# Designing an antibody Fv against a putative Kurthia lipoprotein

Target: MKKIIAFILFSQLFLLTACENTTIFSGESKDWKNKYVSSDNDQSGDFDLVIMYIGKEPAPAKINYEYSLANKFNRKAENLELKDNKVQFEKVACDDCGITEDSTIPFGIQYNNKSEIIELEPK

Starting Fv, numbered sequentially along each chain: VH: QVQLQQPGAELVKPGASVKMSCKASGYTFTDFNMTWVKQRPGQGLEWIGDINPLDGETNYNEKFKSKATLTVDTSSSTAYMQLRSLTSEDSAVYYCARGPPFFGPEDERMGYWGQGTSVTVSS VL: DIVLTQSPVSLAVSLGQRATISCRASESVTVGGFTFMYWYQQKPGQAPKLLIYRASNLVSGIPARFSGSGSRTDFTLTIHPVEADDVATYYCQQLLKPPYTFGGGTKLEIK

Structure prediction before any mutation:
Amino acid sequence: MKKIIAFILFSQLFLLTACENTTIFSGESKDWKNKYVSSDNDQSGDFDLVIMYIGKEPAPAKINYEYSLANKFNRKAENLELKDNKVQFEKVACDDCGITEDSTIPFGIQYNNKSEIIELEPK
Amino acid sequence: QVQLQQPGAELVKPGASVKMSCKASGYTFTDFNMTWVKQRPGQGLEWIGDINPLDGETNYNEKFKSKATLTVDTSSSTAYMQLRSLTSEDSAVYYCARGPPFFGPEDERMGYWGQGTSVTVSS
Amino acid sequence: DIVLTQSPVSLAVSLGQRATISCRASESVTVGGFTFMYWYQQKPGQAPKLLIYRASNLVSGIPARFSGSGSRTDFTLTIHPVEADDVATYYCQQLLKPPYTFGGGTKLEIK
């Protein structure tokens, strides 16, 4: 009786994790960790963008970035200040931007007269 | 107005050294790298290297690593290039240019050049 | 090193016609949808002047008769219509990775 109840609860826990509808693209370099994450489970096509400084040197005062969605749409921002080593945007529209769960998002970032391209890969 | 001011000419002897300046104005000097380019009479352009004025970090073309030394003085917004052990092969016009390009606005590209310093190495 | 090969070495074009200048890279200068190809105009006794950035973007203040196209390894600068003021040498440059090499140049003349 107790072993059967525990097995049923364990199975339902697996089903809950299988119902999660989150799409995550992430990439990391020596100095940066960036994520492009599904905003909610309603399939609205909106994403959250998180840009996090993880370098050992003092964080840059400002950054520029540009990223490409399906080689069609470029999103960019200039002279952004970091707060707590990060910049975060919520509900960035991607309704018809051509991104699929298997896409890669090239992310260009400029800081301290340096630039990097970070590939955000599906996770 | 972004301006890069270089001395017009230097006449030097074989085996000597020369240090030439590039004085920047009209922008925040530490926000952009400074690039140096060589052009022999009637010939093409060669990238020598660049320097990040924020931290002094340099990148050199391997061809010029034993020939050129790049430095900056941030208090005077001036970049310097020293050429050592001069030979007739070093007779050329030497340009400074703001950049290399990074992500962001077009004014962060190699769109601003000094007028060049003509170095003549005469026996 | 990324080698840039320009062709032709020189060309002569009649006023009002089209000039087409090619630049080929020994390896791709396009990474992640970003293309690091740049075009310059240089007149005798002058510094190079940037015309086109990131393969196809016209610099502010440059006449619209200049245009750039291409990706990865094959790039074109187009001048149409050609004017007398366009007599110059044109250079491509890659800014993907050091050394930031230039093409050998293309001299444009009026026929």

All structures and binding outcomes here are computed predictions, not assay measurements.

## Round 1: light-chain G33D

Is the light-chain G33D variant predicted to be a stronger binder?

Result: No, a weaker one. G33, in CDR-L1, grazes target P106. With aspartate the model finds no reliable pose, leaving the cause unclear. The starting design remains the template, the best design so far.

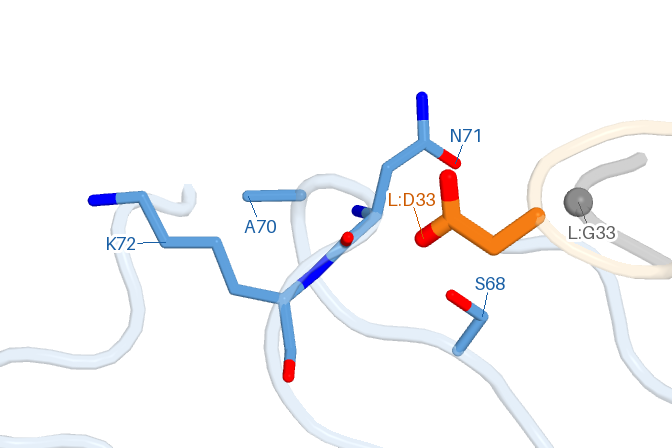
Light-chain G33D overlaid on the template's pose near target S68, A70, N71 and K72, with the old side chain gray, the new orange and the target blue. Here and below, any dashes link polar atoms that lie close in one sampled model; the discussion ignores those that don't recur across predictions.

## Round 2: heavy-chain N33Q, L54S and F103Y

Is predicted binding enhanced by heavy-chain N33Q, L54S and F103Y?

Result: No, greatly diminished. In the template, N33 brushes target N113, L54 rests against target N112, and F103 covers target G108, S115 and I117. Shrinking L54 or adding a hydroxyl to F103 could spoil that packing, but the variant has no dependable pose and no change is tested alone.

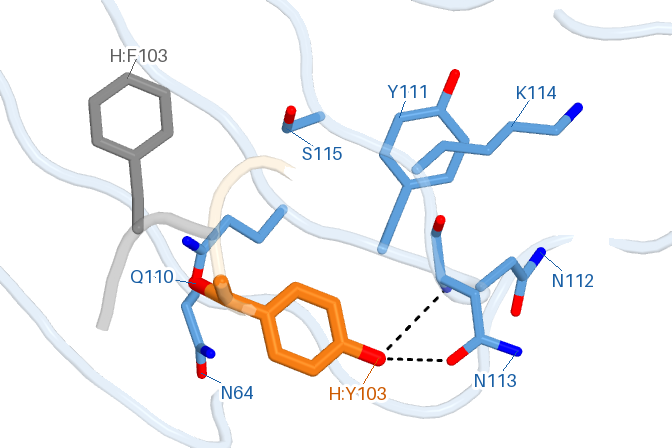
Heavy-chain F103Y with target N64 and Q110 through S115.

## Round 3: light-chain V59A

Is the light-chain V59A variant expected to bind worse?

Result: No, better. Neither valine nor alanine at this CDR-L2 position touches the target steadily, but light-chain F34 gains contact with target Y67. The smaller side chain may act indirectly, letting nearby loops settle differently. V59A joins the template.

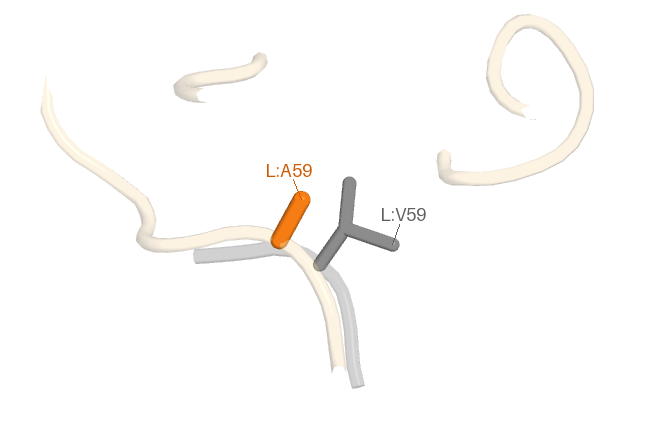
Light-chain V59A, with no target residue close enough to draw.

## Round 4: heavy-chain D31N, L54P and R109Q

Suppose someone swapped in heavy-chain D31N, L54P and R109Q. Would that be a predicted upgrade for binding?

Result: No, a large downgrade. D31 lightly touches target K62 and N113, L54 meets target N112, and R109 has no steady partner. Removing two charges and constraining CDR-H2 with proline leaves no trustworthy pose, and the blame cannot be divided.

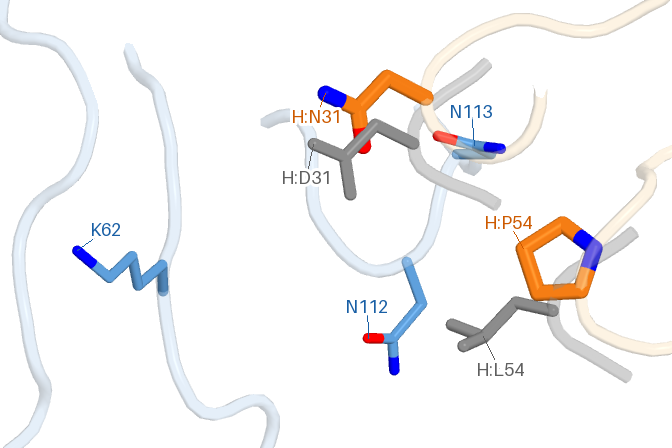
Heavy-chain L54P and D31N near target K62, N112 and N113.

## Round 5: heavy-chain D31S

Is the Fv a worse predicted binder than the template after heavy-chain D31S?

Result: Yes, far worse, with no settled pose. D31, in CDR-H1, only skims target K62 and N113, yet serine cannot replace it. Its negative charge may attract the lysine or help organize the loop.

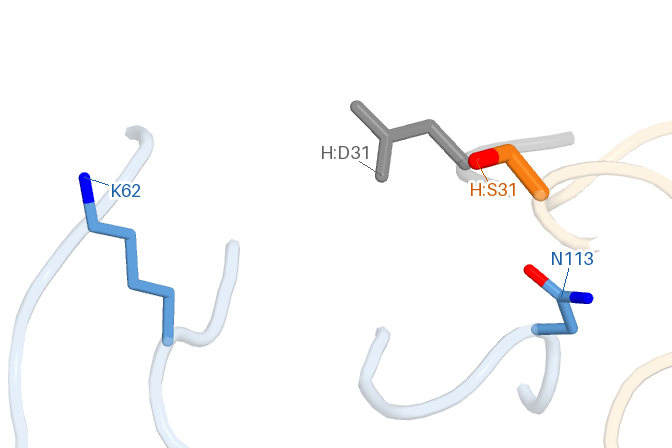
Heavy-chain D31S beside target K62 and N113.

## Round 6: heavy-chain F102P

Does heavy-chain F102P improve modelled binding, or is it a liability?

Result: It improves it. The template's F102 makes only glancing contact with target Q110 and S115. Proline sits against S115 and forms a backbone hydrogen bond to Q110. Neighboring heavy-chain P101 also gains a backbone bond to Q110, and packs against target N113 and K114. Proline's rigid ring probably holds CDR-H3 in a shape that suits this strand. F102P is carried forward.

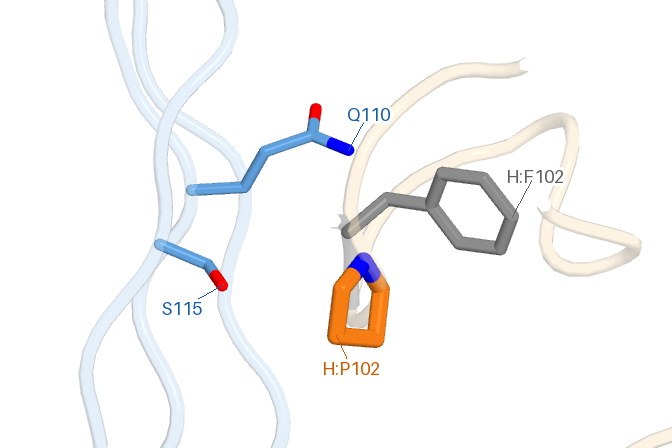
Heavy-chain F102P beside target Q110 and S115.

## Round 7: heavy-chain P100I, light-chain G33D and L96F

Is the variant with heavy-chain P100I and light-chain G33D and L96F a stronger predicted binder?

Result: Yes, stronger, and all three join the template. Light-chain G33, by now forming a backbone hydrogen bond to target N71, becomes an aspartate that leans on N71 and hydrogen-bonds to target S68, a natural partner for a carboxylate. Heavy-chain position 100 loses its faint touch on target Q110, and light-chain position 96 has no steady contact before or after.

Elsewhere, light-chain V31 gains target E119, heavy-chain P101 loses its round 6 gains, and heavy-chain R109 approaches the like-charged target K76. No single change earns the credit. G33D alone fared worse in round 1, so its effect may depend on the surrounding sequence.

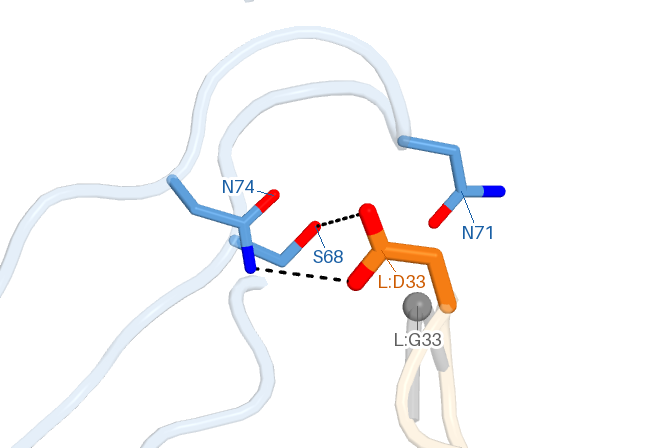
Light-chain G33D with target S68, N71 and N74.

## Round 8: heavy-chain G104D

Does heavy-chain G104D enhance computed binding?

Result: No, it sharply diminishes it. G104, in CDR-H3, lies just within reach of target N64 and E78, while aspartate grazes N64 and target Q110. Heavy-chain R109 moves away from target K76, but the variant still falls short. The loop may need glycine's small size or backbone freedom.

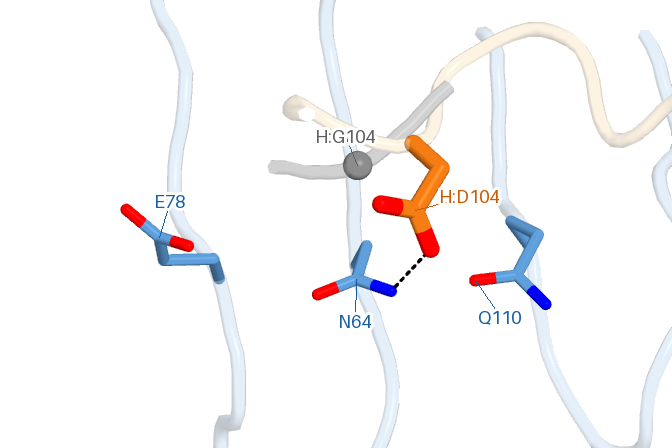
Heavy-chain G104D near target N64, E78 and Q110.

## Round 9: light-chain F34W

Is the light-chain F34W variant predicted to bind worse?

Result: Yes, much worse. F34 lies across target E66, Y67, S68 and P106. Tryptophan keeps these and adds target F107, G108 and I117, so the contacts do not explain the loss. Perhaps the larger ring fits only with strain.

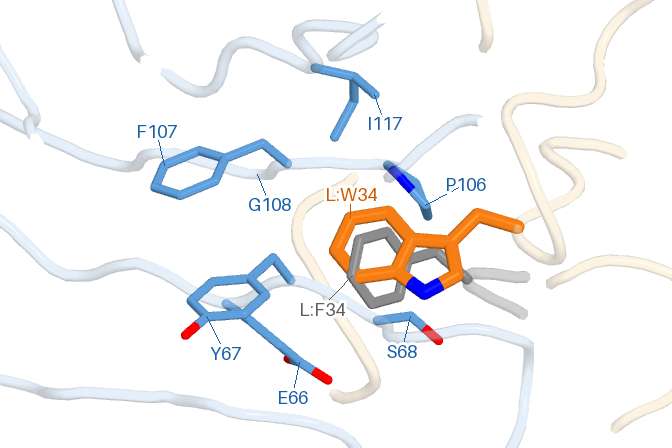
Light-chain F34W with target E66 through S68, P106 through G108, and I117.

## Round 10: heavy-chain G104L

Would swapping in heavy-chain G104L be an upgrade for predicted binding?

Result: No, a steep downgrade. Where glycine brushes target N64 and E78, leucine presses on target Q110. Light-chain D33 gains packing against target S68, but light-chain F34 loses both S68 and target Y67. Charged and hydrophobic replacements both fare badly, suggesting that glycine itself matters here.

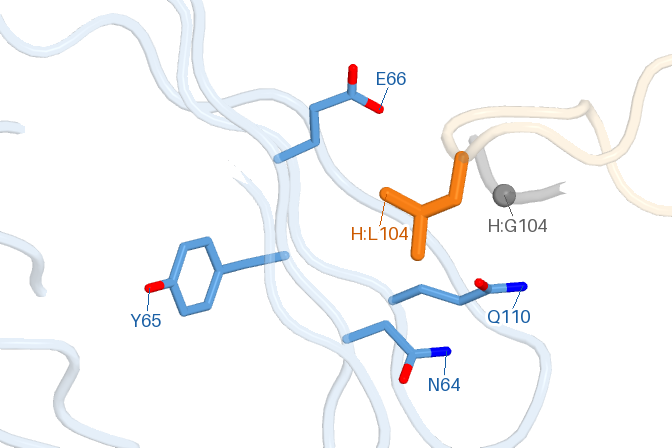
Heavy-chain G104L near target N64, Y65, E66 and Q110, with the template overlaid on the variant's pose.

## Round 11: light-chain R54Y

After light-chain R54Y, is the Fv expected to bind worse than the template?

Result: Yes, far worse. R54, in CDR-L2, forms a salt bridge with target E66. Uncharged tyrosine cannot reproduce it, which probably explains why no convincing pose emerges.

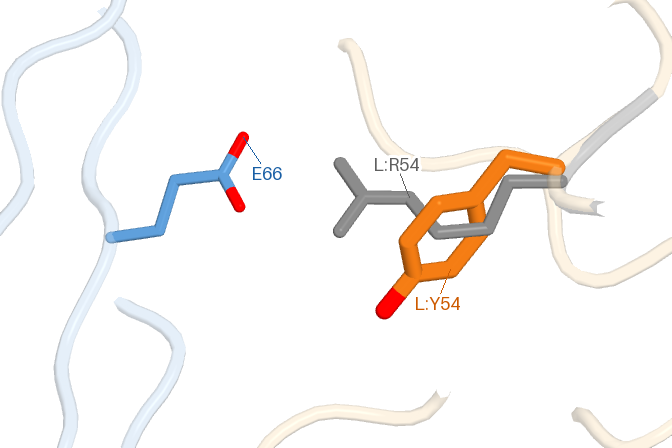
Light-chain R54Y overlaid on the template's pose beside target E66.

## Round 12: heavy-chain P102V

Does heavy-chain P102V improve predicted binding, or is it a liability?

Result: It is a major liability. P102 nestles against target S115, while the valine variant has no reliable placement. Valine is similar in size but lacks the ring, supporting the idea that backbone shape matters here.

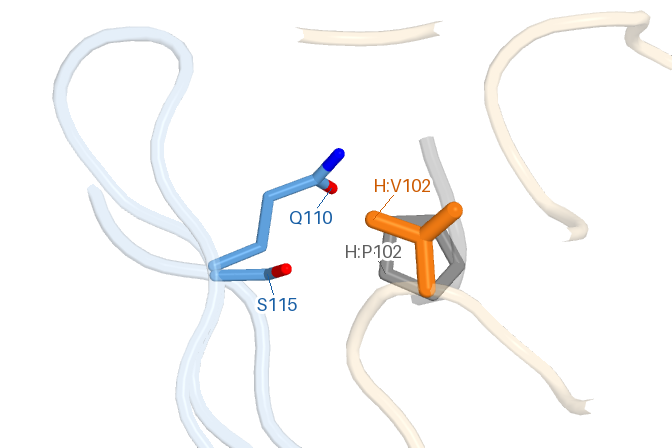
Heavy-chain P102V near target Q110 and S115.

## Round 13: heavy-chain L54F and P102Y, light-chain F34I

Do heavy-chain L54F and P102Y with light-chain F34I make a stronger modelled binder?

Result: No, a much weaker one, without a dependable pose. The changes disturb three contacts: L54 with target N112, P102 with target S115, and F34 with target E66 through S68 and P106. Losing proline could suffice, given round 12, but the effects are not separated.

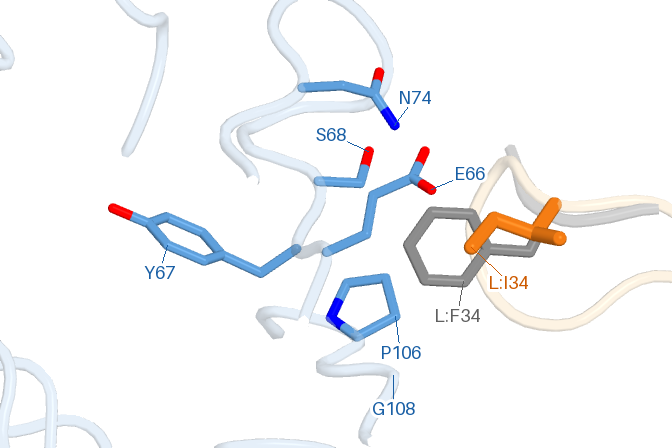
Light-chain F34I overlaid on the template's pose with target E66 through S68, N74, P106 and G108.

## Round 14: heavy-chain D31S and P101A, light-chain F34L

Is predicted binding enhanced by heavy-chain D31S and P101A with light-chain F34L?

Result: No, greatly diminished, and the pose is uncertain. In the template, D31 skims target N113, P101 meets target Q110, and F34 lays a flat ring across the strands that leucine may not match. D31S already hurt alone, so the other two cannot be judged.

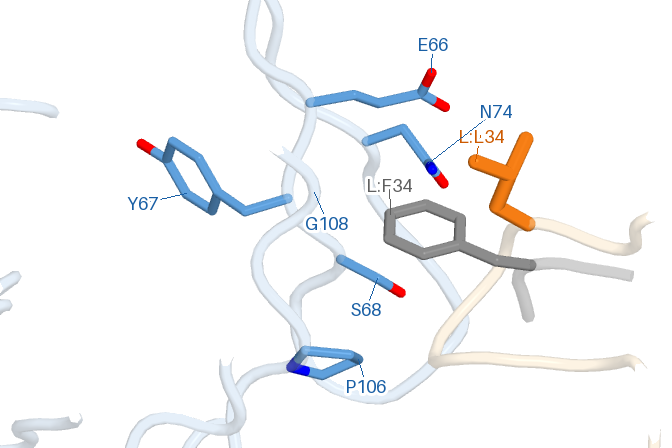
Light-chain F34L overlaid on the template's pose with target E66 through S68, N74, P106 and G108.

## Round 15: heavy-chain P101N

Is the heavy-chain P101N variant expected to bind worse?

Result: Yes, far worse. P101 rests against target Q110, whereas asparagine yields no credible pose. A flexible, polar residue probably sacrifices both that packing and the stiffness of CDR-H3.

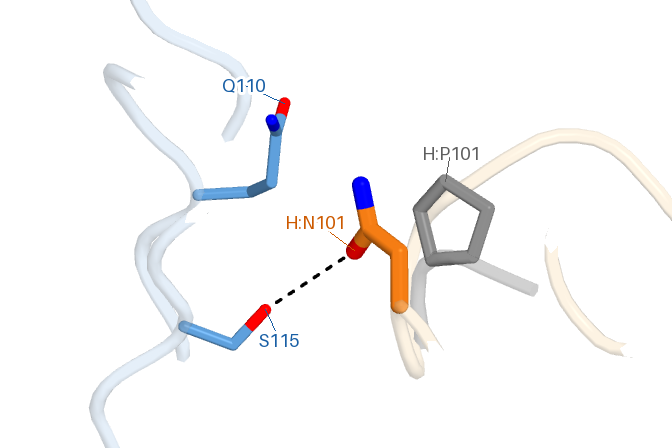
Heavy-chain P101N near target Q110 and S115.

## The overall best design

The round 7 design carries heavy-chain P100I and F102P with light-chain G33D, V59A and L96F. It is predicted to bind far better than the start, with a confidently modelled interface.

Final sequence: VH: QVQLQQPGAELVKPGASVKMSCKASGYTFTDFNMTWVKQRPGQGLEWIGDINPLDGETNYNEKFKSKATLTVDTSSSTAYMQLRSLTSEDSAVYYCARGIPPFGPEDERMGYWGQGTSVTVSS VL: DIVLTQSPVSLAVSLGQRATISCRASESVTVGDFTFMYWYQQKPGQAPKLLIYRASNLASGIPARFSGSGSRTDFTLTIHPVEADDVATYYCQQLFKPPYTFGGGTKLEIK

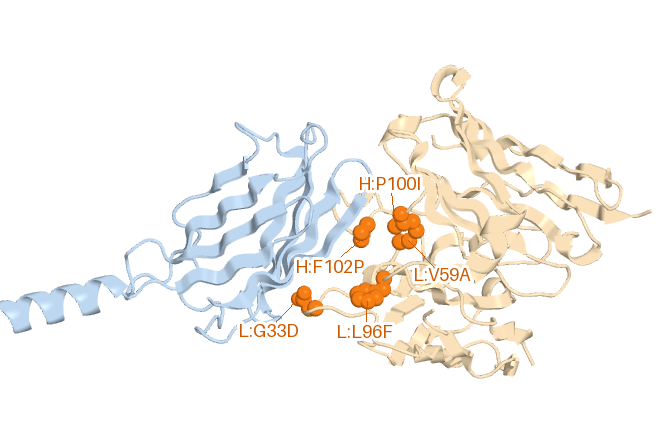
The final complex, with the target pale blue, the Fv pale orange and side chains that differ from the start as orange spheres.

## What this target wants

The predictions favor a shape-matched CDR-H3 against the target's strands. Keep heavy-chain P101 on target Q110, P102 on target S115, and glycine at 104. Heavy-chain F103 supplies an aromatic ring over target E66, G108, S115 and I117, and P105 meets target E78.

At the target's N112–N113 loop, the favored design offers hydrogen bonds from heavy-chain T30, N33 and N52, with L54 packing alongside. Keep the nearby heavy-chain D31 despite its light contact.

On the light chain, the predictions favor positively charged R54 opposite target E66 and phenylalanine at 34. Hydrophobic V31 and F36 cover target I117, and a small alanine suits position 59. D33 pairs with target S68, though it is supported only in combination.

Avoid adding a side chain at heavy-chain 104, replacing the prolines at heavy-chain 101 and 102, removing the salt bridge, or enlarging light-chain F34 to tryptophan. On this surface, more contact does not guarantee stronger predicted binding.